# Tuning a helical minibinder against an iron uptake regulator

The target is an iron uptake regulatory protein from Thermotogae, possibly just one domain of it.

Target sequence: MKRYAEMLKERNIRPTVQRIEILKFIVESKRHPSADEIYEHLKGKIHAISRATVYNTVSLLSEKKVIKEIITPSSIRYDFELVEHHHFYCTKCKKVYDIFESLPEVPKIDSVEGHKVMNIQYCLVGICKDCLNGGE

Starting design: GYREQLELYRFYRRLYHRFARKYREMEQELIDALAAAGGRDPEIKEELRELRYQFRRMKRKFRRYLRAMRAYLRRLQ

In silico complex, binder last:
């Protein structure tokens, strides 16, 4: 609890109980939850939490670079990025996998077409090994 | 190929529209909650303002992304 409050304070975000619990779930789930999944998990645990609170919180955390938005064809997912890694989205089962295996190094580019580049990552889209091997 | 990129464009366009619909539902819930509180709850007012700001920000992101994909599709055809 105090650790998550400090993470918020470092980004000038007031550490409300709801914001701490949302961040905690994202960090500890080891999954890439959507806002709806976060809401469904917390609505039975935190009295009167609203969908708007969850959405505003993940959007604020993303804007302040505490978490990252993963935009997939099926949903917007959220990830806490401690270690640089890539993502794989399966178009068949809709799962998002973390890819820690070494891929060709992402080039370091500081700007492109006048835009400042702050991060580059691979987002792979395809069919996962479970779906290829007959996983239904 | 052109067909695969067209399908990805359509998926992201549908994602935006689903998200916009969810925004309107969340906005209406806050409007209703504010009315139930007599129009004077500053926490609900702040949350509504923040929701509107974040939706505008997200809308800009989707518009840029979809525009870039349309331009790429035109180059493929």

The starting design is a 77-residue minibinder with two helices, and it has no reliably predicted position on the target. All the structures and binding effects described here come from computation rather than measurement.

Each mutant is built from the best design so far, called the reference, and compared with it. Mutations are always in the binder.

## Mutant 1: L51Y

L51Y swaps a leucine on helix 2 for a larger, aromatic tyrosine. Without a settled pose, the leucine has no known partners on the target.

The mutation is likely detrimental to binding, relative to the reference. The mutant cannot be placed reliably either, so contacts offer no explanation. L51 stays.

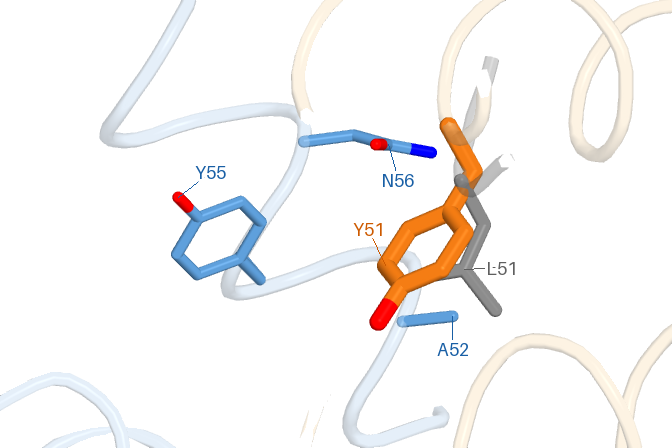
Binder mutation L51Y, with the old side chain in gray, the new one in orange, and target residues A52, Y55 and N56 in blue. Dashes in these pictures mark polar contacts in a single prediction; the text counts only contacts that most of the models share.

## Mutant 2: F19E

F19E replaces a phenylalanine on helix 1 with a negatively charged glutamate. What the phenylalanine touches is likewise uncertain.

Following F19E, the target is predicted to be bound far better, and this mutant becomes the reference. The binder now takes a well-defined pose, with E19 against target I76. A bulky ring may fit poorly here, whereas glutamate can rest its short carbon stretch on the isoleucine and leave its charge in water.

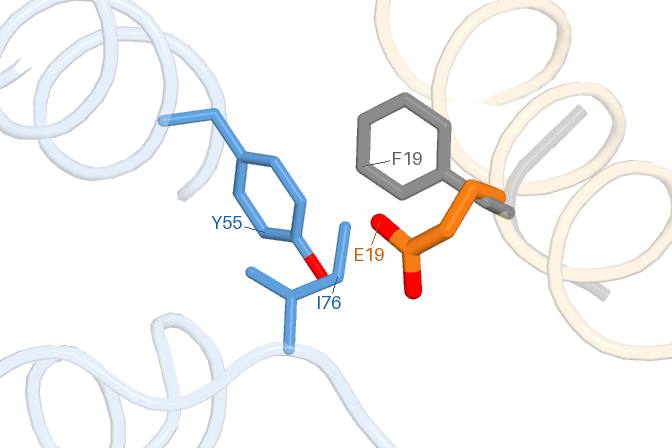
Binder mutation F19E with target residues Y55 and I76.

## Mutant 3: Q54I

Binder Q54, on helix 2, lies against target S59 and hydrogen-bonds to target E63. Q54I trades its amide for a branched hydrocarbon.

Modelled binding moves sharply downward, and the reference is unchanged. I54 touches target N56 and S59, but its side chain cannot hydrogen-bond. Binder Y23 also loses its bond to target S59, while binder E47 and E50 stop packing against target T53 and N56, respectively. A greasy side chain probably suits this polar patch badly.

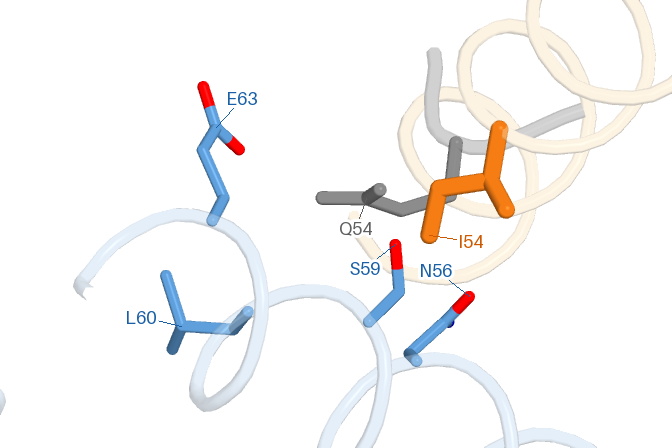
Binder mutation Q54I with target residues N56, S59, L60 and E63.

## Mutant 4: Q54N

Q54N shortens the same glutamine, the partner of target S59 and E63, by one carbon while keeping its amide.

The mutation is expected to benefit binding, and it joins F19E in the reference. N54 stays against target S59 and now hydrogen-bonds to target N56. The shorter amide seems to find a better-placed partner, an option isoleucine lacks. Binder Y23 again loses its bond to target S59, and binder E50 its packing with target N56, so those contacts appear dispensable.

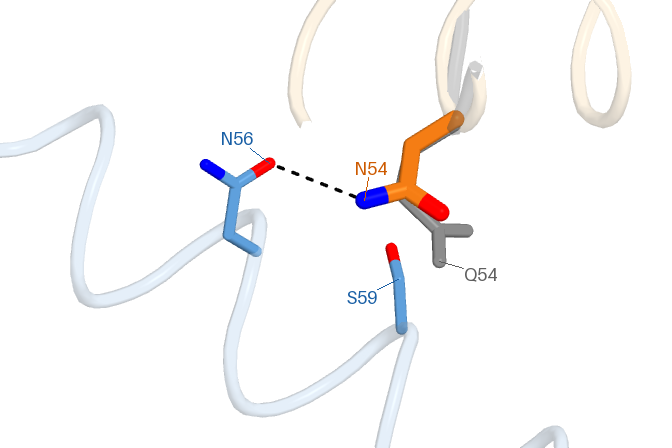
Binder mutation Q54N, with the old binder laid onto the new pose, beside target residues N56 and S59.

## Mutant 5: R57H

Binder R57, on helix 2, rests against target E63. R57H substitutes a shorter, mostly uncharged histidine.

After this mutation, the target is predicted to be bound about as well as by the reference, which keeps R57. H57 makes no lasting contact with the target. The arginine's contact therefore seems to contribute little, even though it pairs opposite charges.

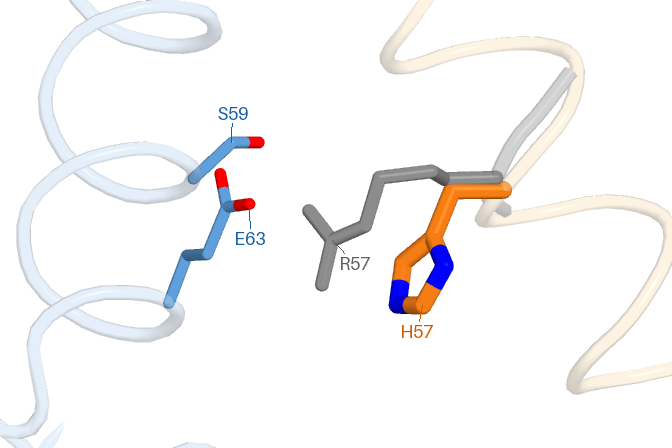
Binder mutation R57H with target residues S59 and E63.

## Mutant 6: Y12A and E29T

Both mutations are on helix 1. Y12A removes a ring that lies across target I71, T72 and P73, where a strand runs into a loop. E29T changes a glutamate with no regular target partner.

Computed binding falls far below the reference, and neither mutation is kept. Neither A12 nor T29 holds a contact with the target. Losing the tyrosine's packing is a plausible cause, although this pair cannot separate the two effects.

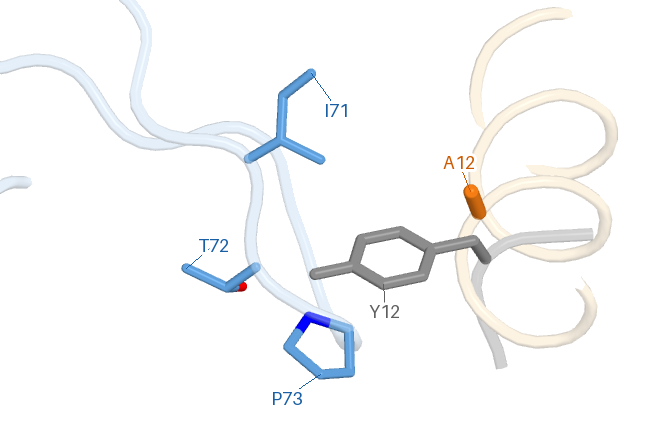
Binder mutation Y12A with target residues I71, T72 and P73.

## Mutant 7: L30F

Binder L30, on helix 1, meets the small side chain of target A52. L30F keeps the position hydrophobic and adds bulk.

The mutation is likely very detrimental to binding, so L30 stays. F30 still touches target A52, and binder E50 gains packing with target N56. However, binder E47 loses its hydrogen bonds to target S50 and the T53 backbone, along with its contact with A52. The larger ring may prop this part of the binder away from the target helix.

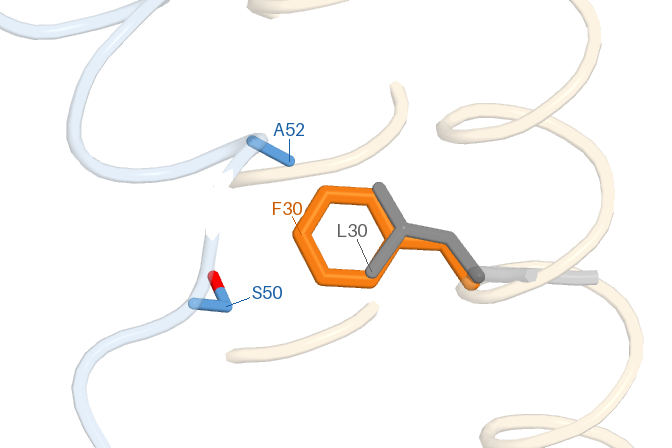
Binder mutation L30F with target residues S50 and A52.

## Mutant 8: Y12V

Y12V puts a small, branched hydrophobic residue in place of the tyrosine that covers target I71, T72 and P73.

Following Y12V, the target is expected to be bound far worse, and the reference stands. V12 has no stable target contact, and a new hydrogen bond from binder R18 to the backbone of target P73 does not compensate. Valine is probably too short to reach the surface that the ring covers.

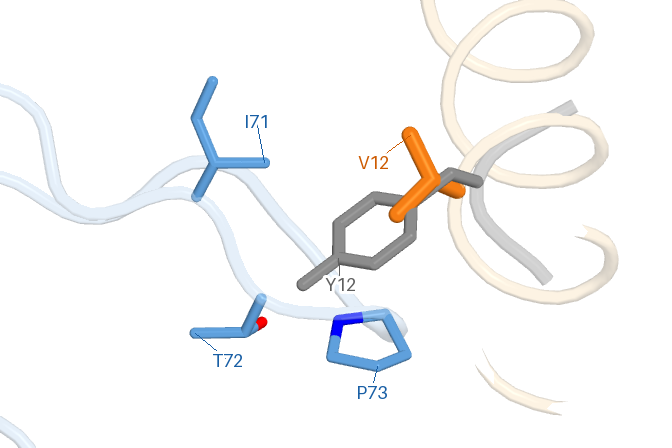
Binder mutation Y12V with target residues I71, T72 and P73.

## Mutant 9: L51Q

In the current reference, binder L51 sits against target N56 and also hydrogen-bonds to it through its own backbone. L51Q introduces a polar side chain of similar size.

Predicted binding drops steeply, so L51 is retained. Q51 only grazes target N56, and the backbone bond is gone. Leucine's shape may hold the main chain where that bond can form, which would explain how a side-chain swap costs a backbone interaction.

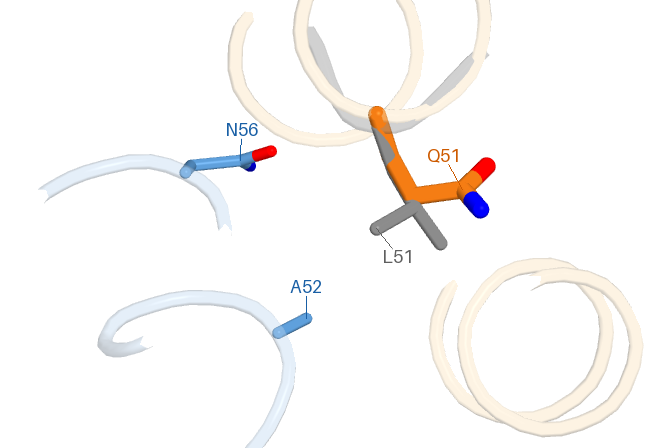
Binder mutation L51Q with target residues A52 and N56.

## Mutant 10: E50Q

Binder E50, on helix 2, makes only glancing contact with target R19 and N56. E50Q removes its charge while nearly preserving its shape.

The mutation is likely neutral for binding and is not carried forward. Q50 just brushes target N56, suggesting a peripheral position where charge matters little. Binder E47 also gives up its hydrogen bond to target S50 and its packing with target A52, at no apparent cost.

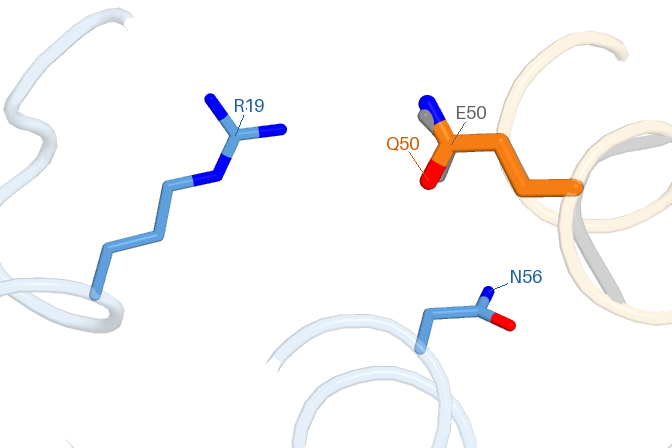
Binder mutation E50Q with target residues R19 and N56.

## Mutant 11: M26V

Binder M26, on helix 1, stretches over R51, A52 and Y55 on a target helix. M26V makes the side chain shorter and branched.

With M26V, the target is predicted to be bound worse than by the reference, so M26 stays. V26 touches the same residues, but contacts shift elsewhere. Binder E19 and Y23 gain hydrogen bonds to the target's I76 backbone and S59, respectively, and binder E29 forms a salt bridge with target R51. Meanwhile, binder Y12 leaves target T72 and P73, and binder K22 loses its salt bridge to target D36. Methionine's length may help set how the whole helix lies.

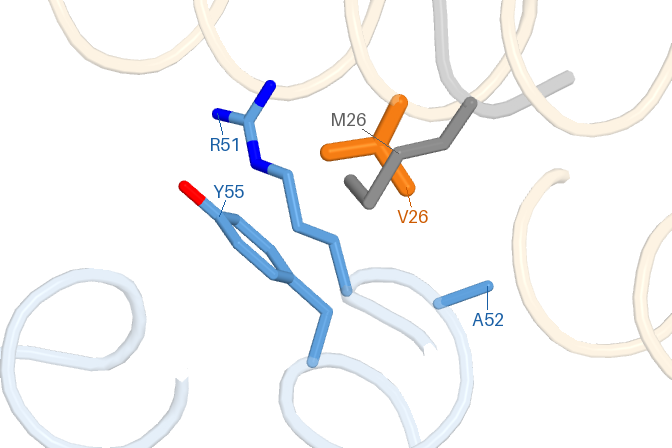
Binder mutation M26V with target residues R51, A52 and Y55.

## Mutant 12: Y12H

Y12H replaces the tyrosine on target I71, T72 and P73 with a smaller, more polar aromatic ring.

Modelled binding moves downward, and Y12 remains. H12 only skims target I71, while binder K22 gains packing against target D36. The penalty is milder than with valine, perhaps because a flat ring retains a little of tyrosine's reach.

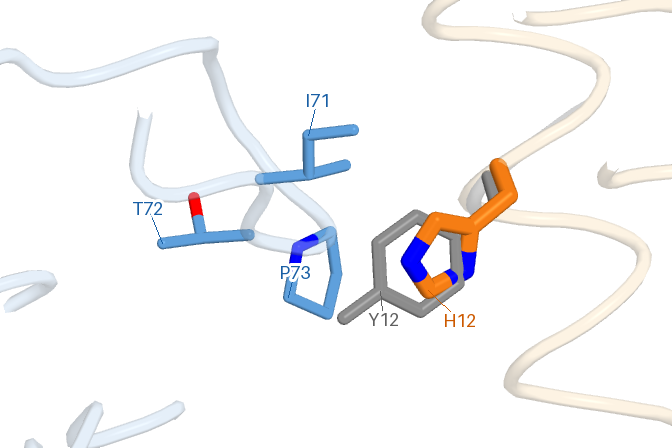
Binder mutation Y12H with target residues I71, T72 and P73.

## Mutant 13: E47H and E50Q

Binder E47, on helix 2, hydrogen-bonds to target S50 and to the side chain and backbone of target T53. It also touches target A52, and its own backbone bonds to target N56. Here E47H accompanies E50Q, at the position that brushes target R19 and N56.

The pair is likely detrimental to binding and is set aside. H47 keeps only the backbone bond, and Q50 lightly touches target N56. Since E50Q alone is neutral, E47H is the probable cause. E50Q alone also sheds the contacts with target S50 and A52, which points to the T53 bonds as the costly loss.

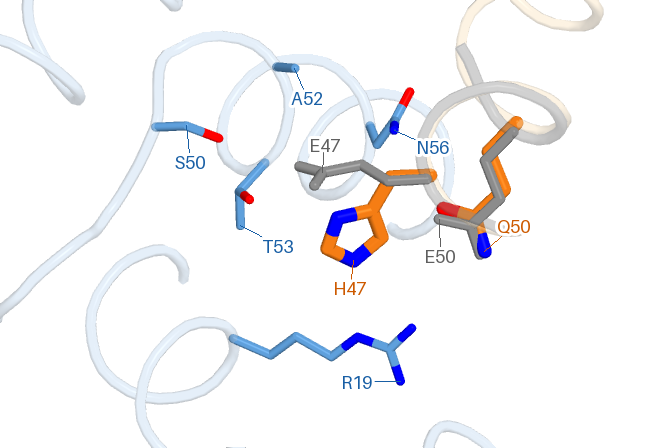
Binder mutations E47H and E50Q with target residues R19, S50, A52, T53 and N56.

## Mutant 14: F11Q and F62M

Binder F11, on helix 1, touches target P73, while binder F62, on helix 2, touches target I71 and I76. F11Q and F62M exchange these rings for a polar glutamine and a flexible methionine.

Following both mutations, the target is expected to be bound better, and this mutant becomes the reference. Q11 still meets target P73, M62 keeps only target I71, and binder E47 loses its packing with target A52. These contacts do not explain the gain, and neither mutation can be credited alone.

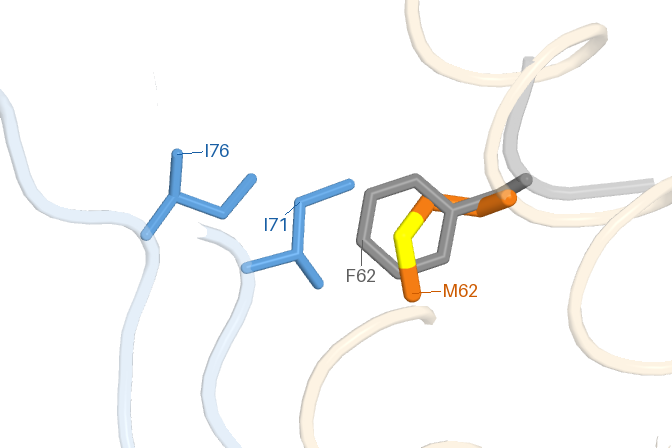
Binder mutation F62M with target residues I71 and I76.

## Mutant 15: Y12K and R57H

Y12K puts a long, positively charged lysine where tyrosine covers target I71, T72 and P73. R57H again replaces the arginine beside target E63.

Computed binding moves far downward, so the reference holds. K12 touches target I71 and hydrogen-bonds to the target's T72 backbone, while its own backbone bonds to that of target P73. H57 has no persistent partner. Binder L15 gains target S74, but binder L8, Y53 and M62 lose packing with target V125, E63 and I71, respectively. The new bonds apparently cannot offset the lost packing.

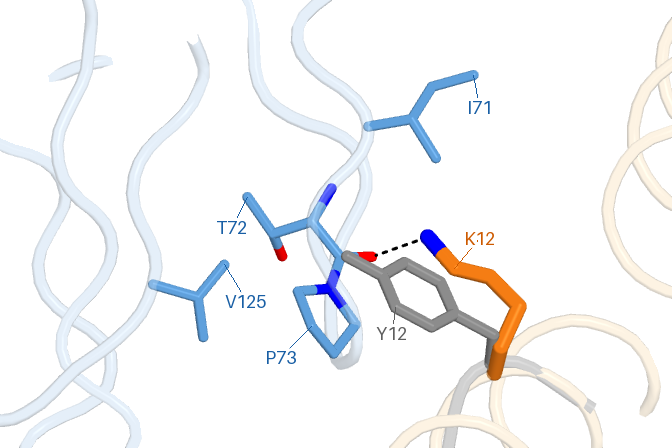
Binder mutation Y12K with target residues I71, T72, P73 and V125.

## Mutant 16: Y12K

Y12K now comes alone, replacing the ring on target I71, T72 and P73 while binder R57 stays in place.

The mutation is likely very detrimental to binding and is not kept. K12 again touches target I71 and bonds to the target's T72 backbone. Binder L15 again gains target S74, and binder M62 loses target I71. Lysine alone is thus enough for a large predicted loss, probably because a thin, flexible chain cannot replace a broad ring.

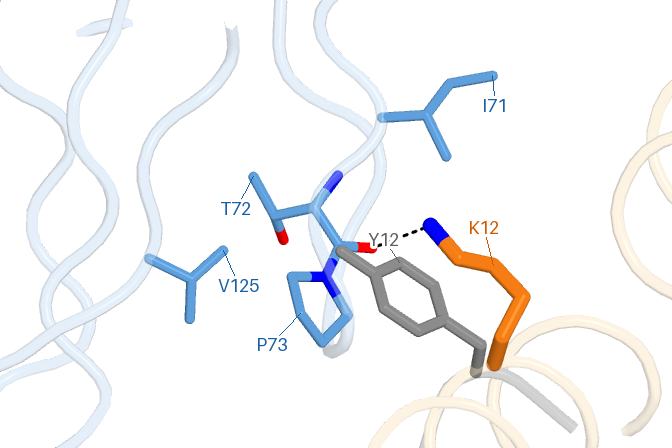
Binder mutation Y12K beside target residues I71, T72, P73 and V125.

## The best design and what this target wants

The best design is mutant 14, which carries F11Q, F19E, Q54N and F62M. It is predicted to bind far better than the start, with a confidently modelled interface.

Final sequence: GYREQLELYRQYRRLYHREARKYREMEQELIDALAAAGGRDPEIKEELRELRYNFRRMKRKMRRYLRAMRAYLRRLQ

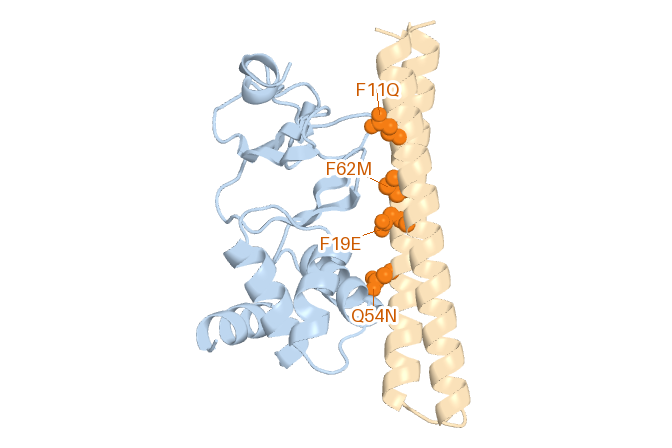
The whole final complex, with the target in pale blue, the binder in pale orange, and side chains that differ from the start as orange spheres.

The predictions favor a binder that covers two main surfaces. On the target's strands and loop from I71 to I76, they favor a large, flat tyrosine at binder position 12, which outperforms valine, histidine and lysine. They also strongly prefer glutamate to phenylalanine at binder position 19, and prefer Q11 and M62, as a pair, to two phenylalanines.

On the target helix from R51 to E63, they favor hydrophobic side chains of a particular size: methionine at binder position 26 and leucine at 30 and 51. The polar residues of that helix call for well-placed hydrogen-bonding partners, with binder E47 serving target T53 and binder N54 serving target N56. Binder positions 50 and 57 tolerate the substitutions tried.

The changes to avoid, by these predictions, are shrinking binder positions 12 or 26, enlarging 30, placing glutamine or tyrosine at 51, making 54 hydrophobic, and probably replacing E47. Several lower-ranked mutants gain hydrogen bonds, so any new contact needs weighing against what the rest of the interface loses.